The target is ribosomal RNA small subunit methyltransferase G from Alphaproteobacteria.

Target sequence: MSNEGLFSFLDVSRETISKLNTYHSLLKQHAAHYNLVGRSTLDHVVERHFKDSAQLQKYIDPTKSLIDIGAGAGFPGLVLAMLGNTKLTLVDSVTKKVNFLKVVSRETSTEVKIIHDRVENIQGMSFDQITCRAFASLDKILTLTKDLRGKHTTYILLKGESVKKEIEDAQRCWSFTTEFHQSITDDRGVILIVKNVVAKSKKNEKNH

Starting nanobody, numbered sequentially along the chain: EVQLVESGGGLVQAGGSLRLSCVASGISLSKFLGAWYRQPPGNERDWVATILGKLIVYADSVKGRFTVSRDNAKNTLYLQMNSLEPEDTATYYCWDDRNKIWGQGTLVTVSS

Structure prediction before any mutation:
């Protein structure tokens, strides 16, 4: 049975709806085997994962490169790729998750670059835009991705109630500018836009 | 129609204080993310502070000197600015995230 109504909240082509429906079906079929999402969220997967990811599109320039770090089951990255972000790279170190990402890419004909590695091991590449969901605290994200950012790189991050503490902790080591946007899927969730990341000189000094 | 009107800007000497107000109409500030941004002359707009429910967060450059508050009865967001410095000189904007709209701004000039 088609799930055409599941994604009616998106103003997208029939082809994109078909990709999202296929992804949804693959996720449900493979969820328990690959430990892709929590069992309690599987019944509400459209709201808790797809809509949560899709809301990021308005903050992303689809003509610029984008990397989703700790891509997991493909949220937000695979959703964003299906929404038209053609320069998308997905990174995850977990074999089962990488295999699932490849299955979805093939079955939906969604072109993405998939890197099976730890994010800090990626070298020789920089990205215009970096996104993740539930990957790490802000300070750790900024640390692990320092070799992935250039002068104009923008972070587009889904954050929850811990965002105040995460920003305060990151400010000890990093200077950055930020924007906040309210999540449409969680009254206490925010979309955090981070730019102009520079290591603070006091914290950046080497011991010895 | 959602509108945001900032007021309270002006000229102040370094070390002084000002309180900015943002009066909203057409939206309840208690339910949605509100924020203060500022644009120094010749520069890009910088984030200053955000309030969403109990969440209140400040830019590192203003932490300890600026305080955001909200009066729900007056549907007004405030920015109390203390210990002002010349680098605080900017046009200050209130932001309504639900409708993605800025107010017209209020100019704050801090003289040495």

Every structure and binding effect described here is computed, and none is measured.

The first mutant is F32M/V57W/Y58I. Binder F32 grazes target Q182, V57 rests against target K164, I167 and F180, and Y58 makes a backbone hydrogen bond with target Q171. The combination is predicted to be strongly deleterious and cannot be placed reliably on the target. Tryptophan may be too large for valine's site, though the other substitutions could also contribute.

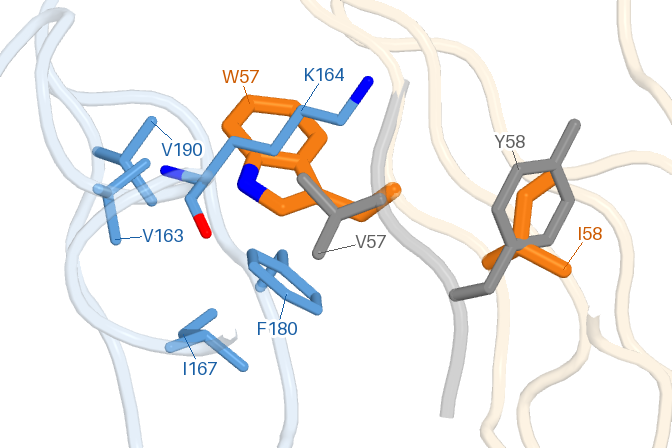
V57W and Y58I near target K164, I167 and F180, with old side chains gray, new ones orange and target residues blue. Each close-up shows one of several predicted models, with close polar atoms joined by dashes; some don't hold up in repeat predictions, and the text doesn't count them.

Next comes L52R/I56W/Y58E. Binder L52 lies against target Q182, while I56 and Y58 make backbone hydrogen bonds with target K164 and Q171. This mutant falls far below the starting design in silico. No dependable complex emerges, so it is unclear whether the new charges or the added bulk are responsible.

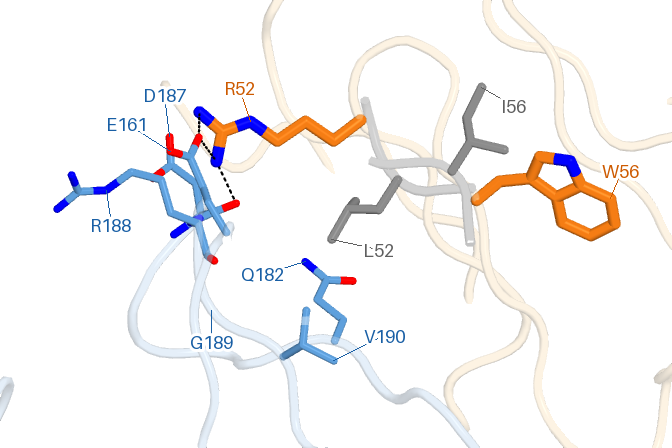
L52R and I56W with target E161, Q182, D187 and V190.

G34N/I56E changes a CDR1 glycine with no lasting target contact and the isoleucine whose backbone bonds to target K164. It is predicted to be beneficial and becomes the best design so far. E56 keeps the backbone bond and N34 stays clear of the target, so the contacts do not explain the gain.

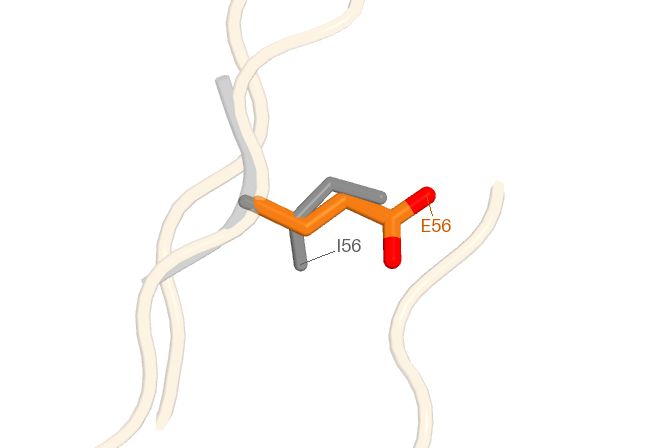
I56E, with no target residue close enough to draw.

F32Y/L33F/T50E centers on one target strand. Binder F32 brushes Q182, T50 touches F180, and L33 lies along F180, H181 and Q182, with a backbone hydrogen bond to the last. The mutant underperforms badly in silico, and its pose is uncertain. A bulkier residue at 33 or a carboxylate against the target's aromatic ring could each disturb the fit.

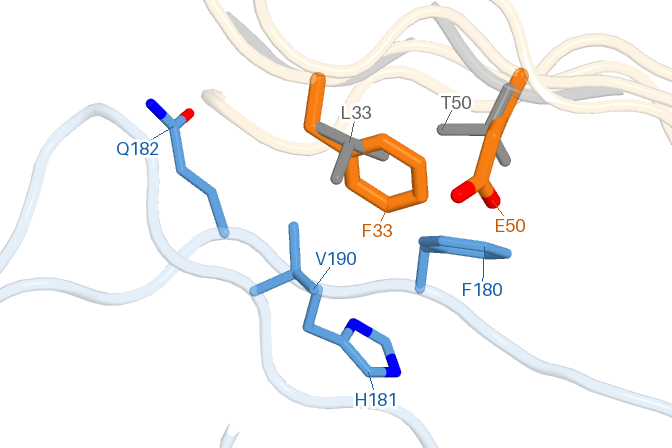
L33F and T50E, overlaid on the earlier design's pose, beside target F180, H181 and Q182.

L52N alone replaces the leucine resting against target Q182. The predicted effect is strongly deleterious. Asparagine only skims target Q182, D187 and V190, which suggests that a shorter, polar side chain cannot supply leucine's nonpolar packing.

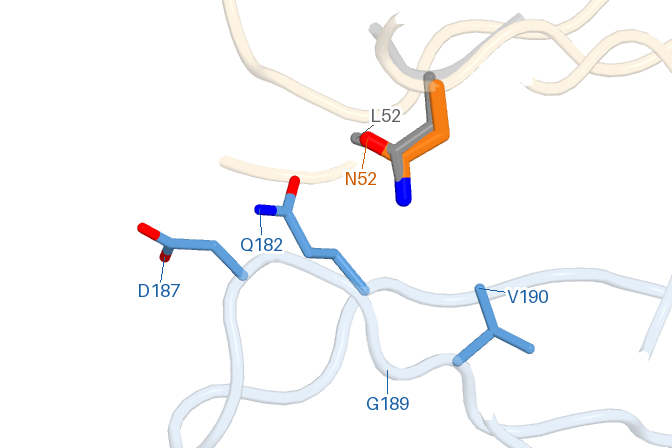
L52N among target Q182, D187 and V190.

In K31L/V57Y, the binder's lysine lightly touches target Q182, and its valine sits among target K164, I167 and F180. The pair does far worse in silico than the best design so far, with no trustworthy pose. Both mutants with an aromatic at 57 have now lost heavily, hinting at limited room, although neither isolates that substitution.

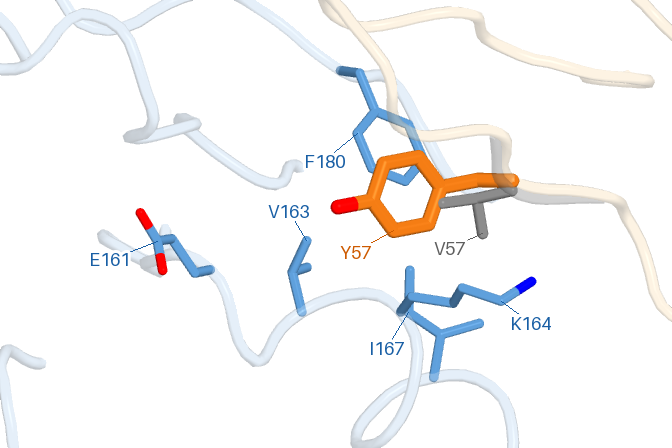
V57Y, overlaid on the earlier design's pose, near target K164, I167 and F180.

L33F/L55I swaps two binder leucines, one along target F180 to Q182 and the other against V163 and K164 on a target helix. It is predicted to be highly deleterious, and the binder finds no convincing placement. L33F appears in a second heavy loss, so its rigid ring may fit the strand poorly.

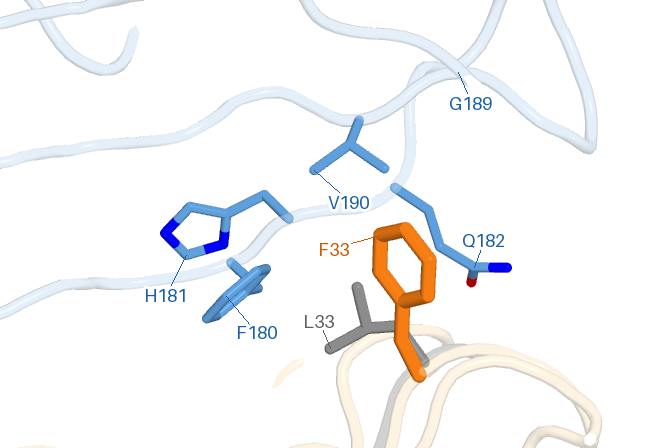
L33F beside target F180, H181 and Q182.

A59Q/D97Y alters an alanine that grazes target Q171 and a CDR3 aspartate that touches target H181 and hydrogen bonds to it and to the Q182 backbone. The mutant underperforms by a wide margin in silico. Its pose is unresolved, but tyrosine probably cannot reproduce the short reach of aspartate's hydrogen bonds.

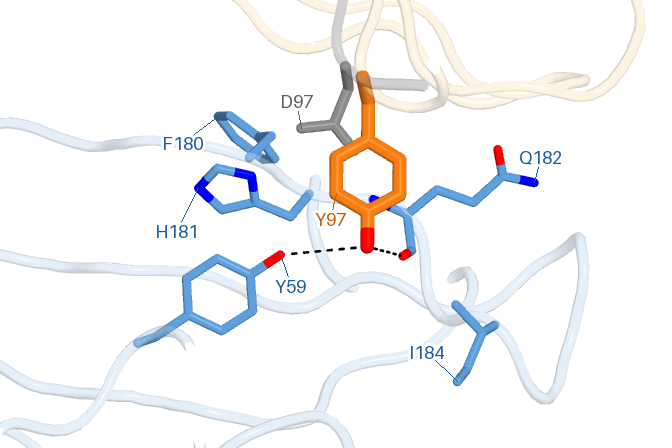
D97Y near target Y59, H181 and Q182.

V57I adds one carbon to the binder side chain that meets target K164, I167 and F180. The change is predicted to be neutral and is not kept. Isoleucine touches the same residues, apparently fitting because it retains valine's branched, nonpolar character.

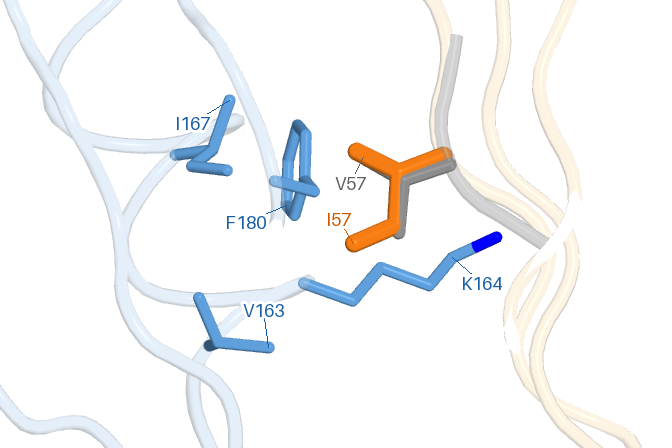
V57I with target V163, K164, I167 and F180.

In F32L/L55Q/W95F, binder F32 and W95 have only glancing contacts, with target Q182 and with F180 and H181 respectively, while L55 touches target V163 and K164. The result is about even in silico, and the best design so far stands. L32 and F95 settle against Q182 and H181, and Q55 retains only K164. Framework residues gain contacts with target T177 and E179, but hydrogen bonds from binder L33 to target Q182 and binder K100 to target Y59 disappear. Gains and losses may cancel.

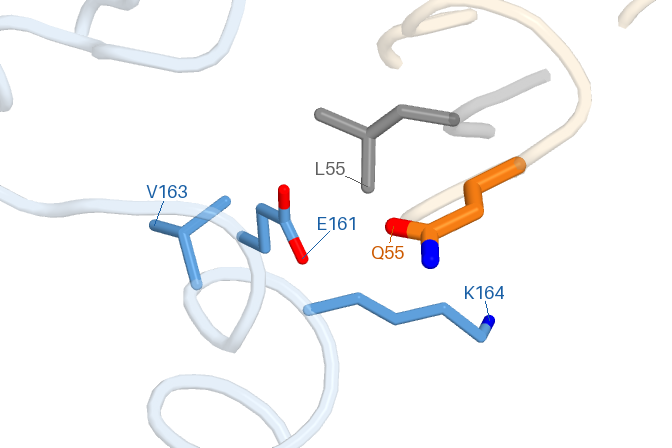
L55Q beside target E161, V163 and K164.

G53R/L55I changes a glycine with no regular target contact and the leucine against target V163 and K164. It is predicted to be neutral and is set aside. R53 forms a salt bridge and a hydrogen bond with target D187, but also approaches the positive target R188, and I55 keeps only K164. Repulsion or lost packing may offset the new bonds. Since L55I is tolerated here, L33F looks the likelier cause of their earlier joint loss.

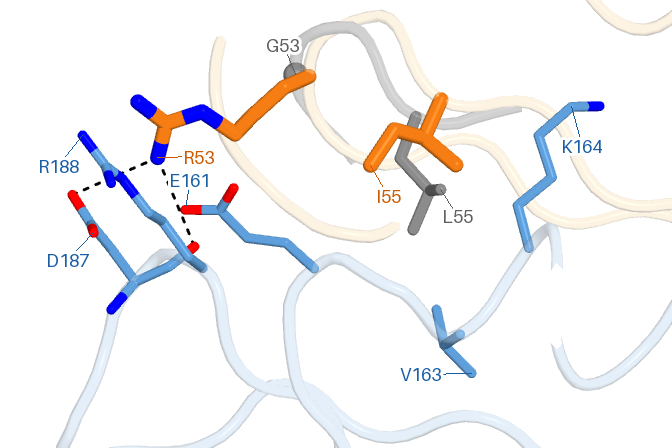
G53R and L55I with target V163, K164, D187 and R188.

T50E/L55F replaces the threonine against target F180 and, again, the leucine against target V163 and K164. The prediction is strongly deleterious, with no reliable complex. Both mutants carrying T50E fare badly, consistent with a cost for burying charge against F180, though phenylalanine at 55 may also hurt.

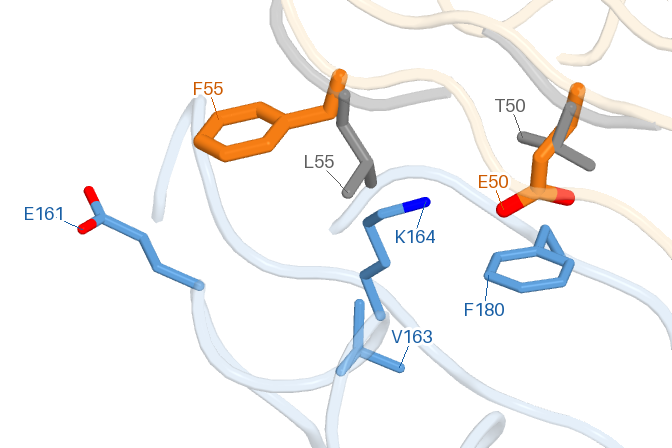
T50E and L55F, overlaid on the earlier design's pose, with target V163, K164 and F180.

F32I/G53R/R98A changes the phenylalanine that brushes target Q182 and two binder residues with no persistent target contact. It outperforms the best design so far in silico and takes its place. I32 sits against Q182, R53 touches target D187 and hydrogen bonds to its backbone, and A98 stays out of contact. Binder D46 and W47 gain hydrogen bonds to target T177, and L52 reaches target V190, while L33 loses its backbone bond and L55 loses target V163. The wider grip may explain the gain, but no single substitution can be credited.

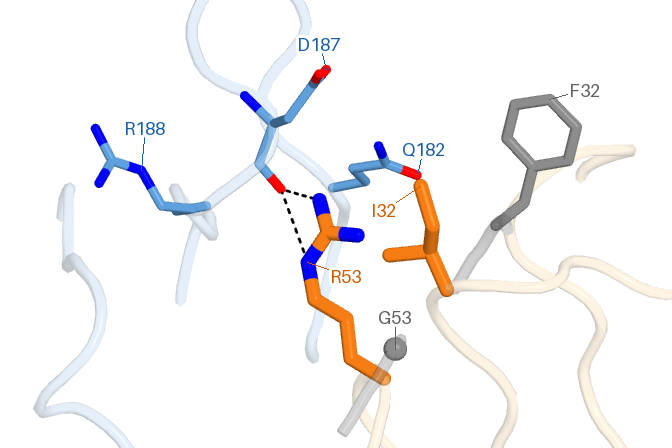
F32I and G53R with target Q182, D187 and R188.

V57I is now made on this updated design, where valine still meets target K164, I167 and F180. It is predicted to be beneficial and is carried forward. Isoleucine has the same partners, so the contacts do not show why it helps now when it was neutral before. Perhaps a subtly shifted interface lets the extra carbon fit more snugly.

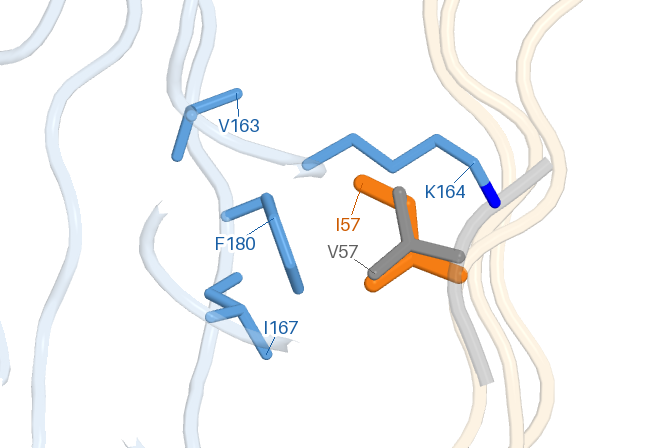
V57I in the updated design, with target V163, K164, I167 and F180.

L33M/R53Q/W95L changes the leucine along target F180 to Q182, the arginine bonded to the target D187 backbone, and the tryptophan grazing target F180 and H181. It underperforms severely in silico. M33 keeps leucine's partners, but Q53 only skims target D187 and R188, and L95 loses touch with the target. The missing hydrogen bond may matter, though its effect is not isolated.

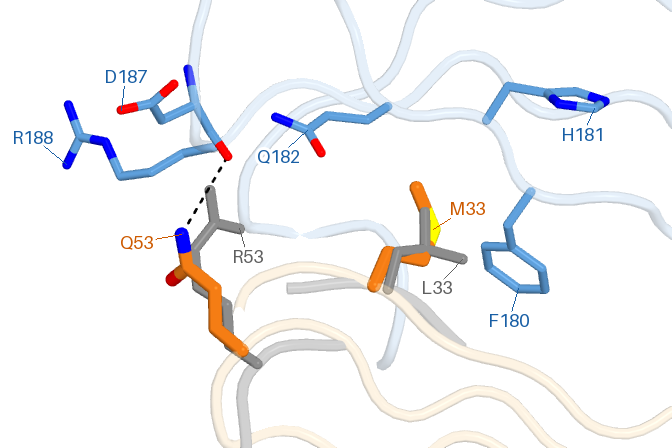
L33M and R53Q with target F180, H181, Q182, D187 and R188.

L33K/I57D/D97H alters the same leucine, the isoleucine among target K164, I167 and F180, and the aspartate that touches target H181 and bonds to the Q182 backbone. It is predicted to be strongly deleterious and yields no credible pose. Placing charges at two nonpolar contacts while removing the aspartate plausibly disrupts the center of the interface.

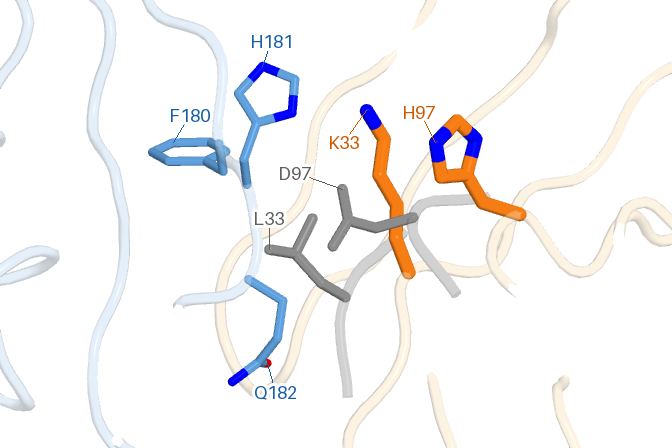
L33K and D97H beside target F180, H181 and Q182.

The best design overall carries F32I/G34N/G53R/I56E/V57I/R98A. It far outperforms the start in silico, and its interface is predicted with confidence.

Final sequence: EVQLVESGGGLVQAGGSLRLSCVASGISLSKILNAWYRQPPGNERDWVATILRKLEIYADSVKGRFTVSRDNAKNTLYLQMNSLEPEDTATYYCWDDANKIWGQGTLVTVSS

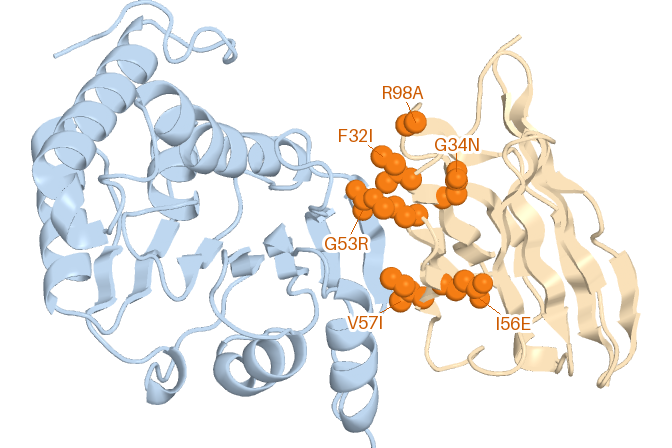
The final complex, with the target pale blue, the binder pale orange and the substituted side chains as orange spheres.

The predictions favor a binder that covers the target strand from T177 to Q182 and the neighboring helix from K164 to Q171. At the center, they favor modest, uncharged side chains: leucine at 33 and threonine at 50 against target F180, and isoleucine or valine at 57 between F180 and the helix. Leucine at 52 is the clearest single preference, and it ends up against target V190. Isoleucine at 32 suits target Q182, while 55 tolerates isoleucine or glutamine in the combinations tried.

Polar contacts surround this core in the final model. Binder D97 and R53 hydrogen bond to the target backbone at Q182 and D187, and binder 56 and 58 make backbone bonds with target K164 and Q171. From the framework, D46 and W47 bond to target T177, K63 bonds to target Q171, and D60 forms a salt bridge with target K200.

The predictions argue against asparagine at 52 and, less firmly because these changes came in combinations, against aromatics at 33 or 57, charges at 33, 50 or 57, and replacing D97.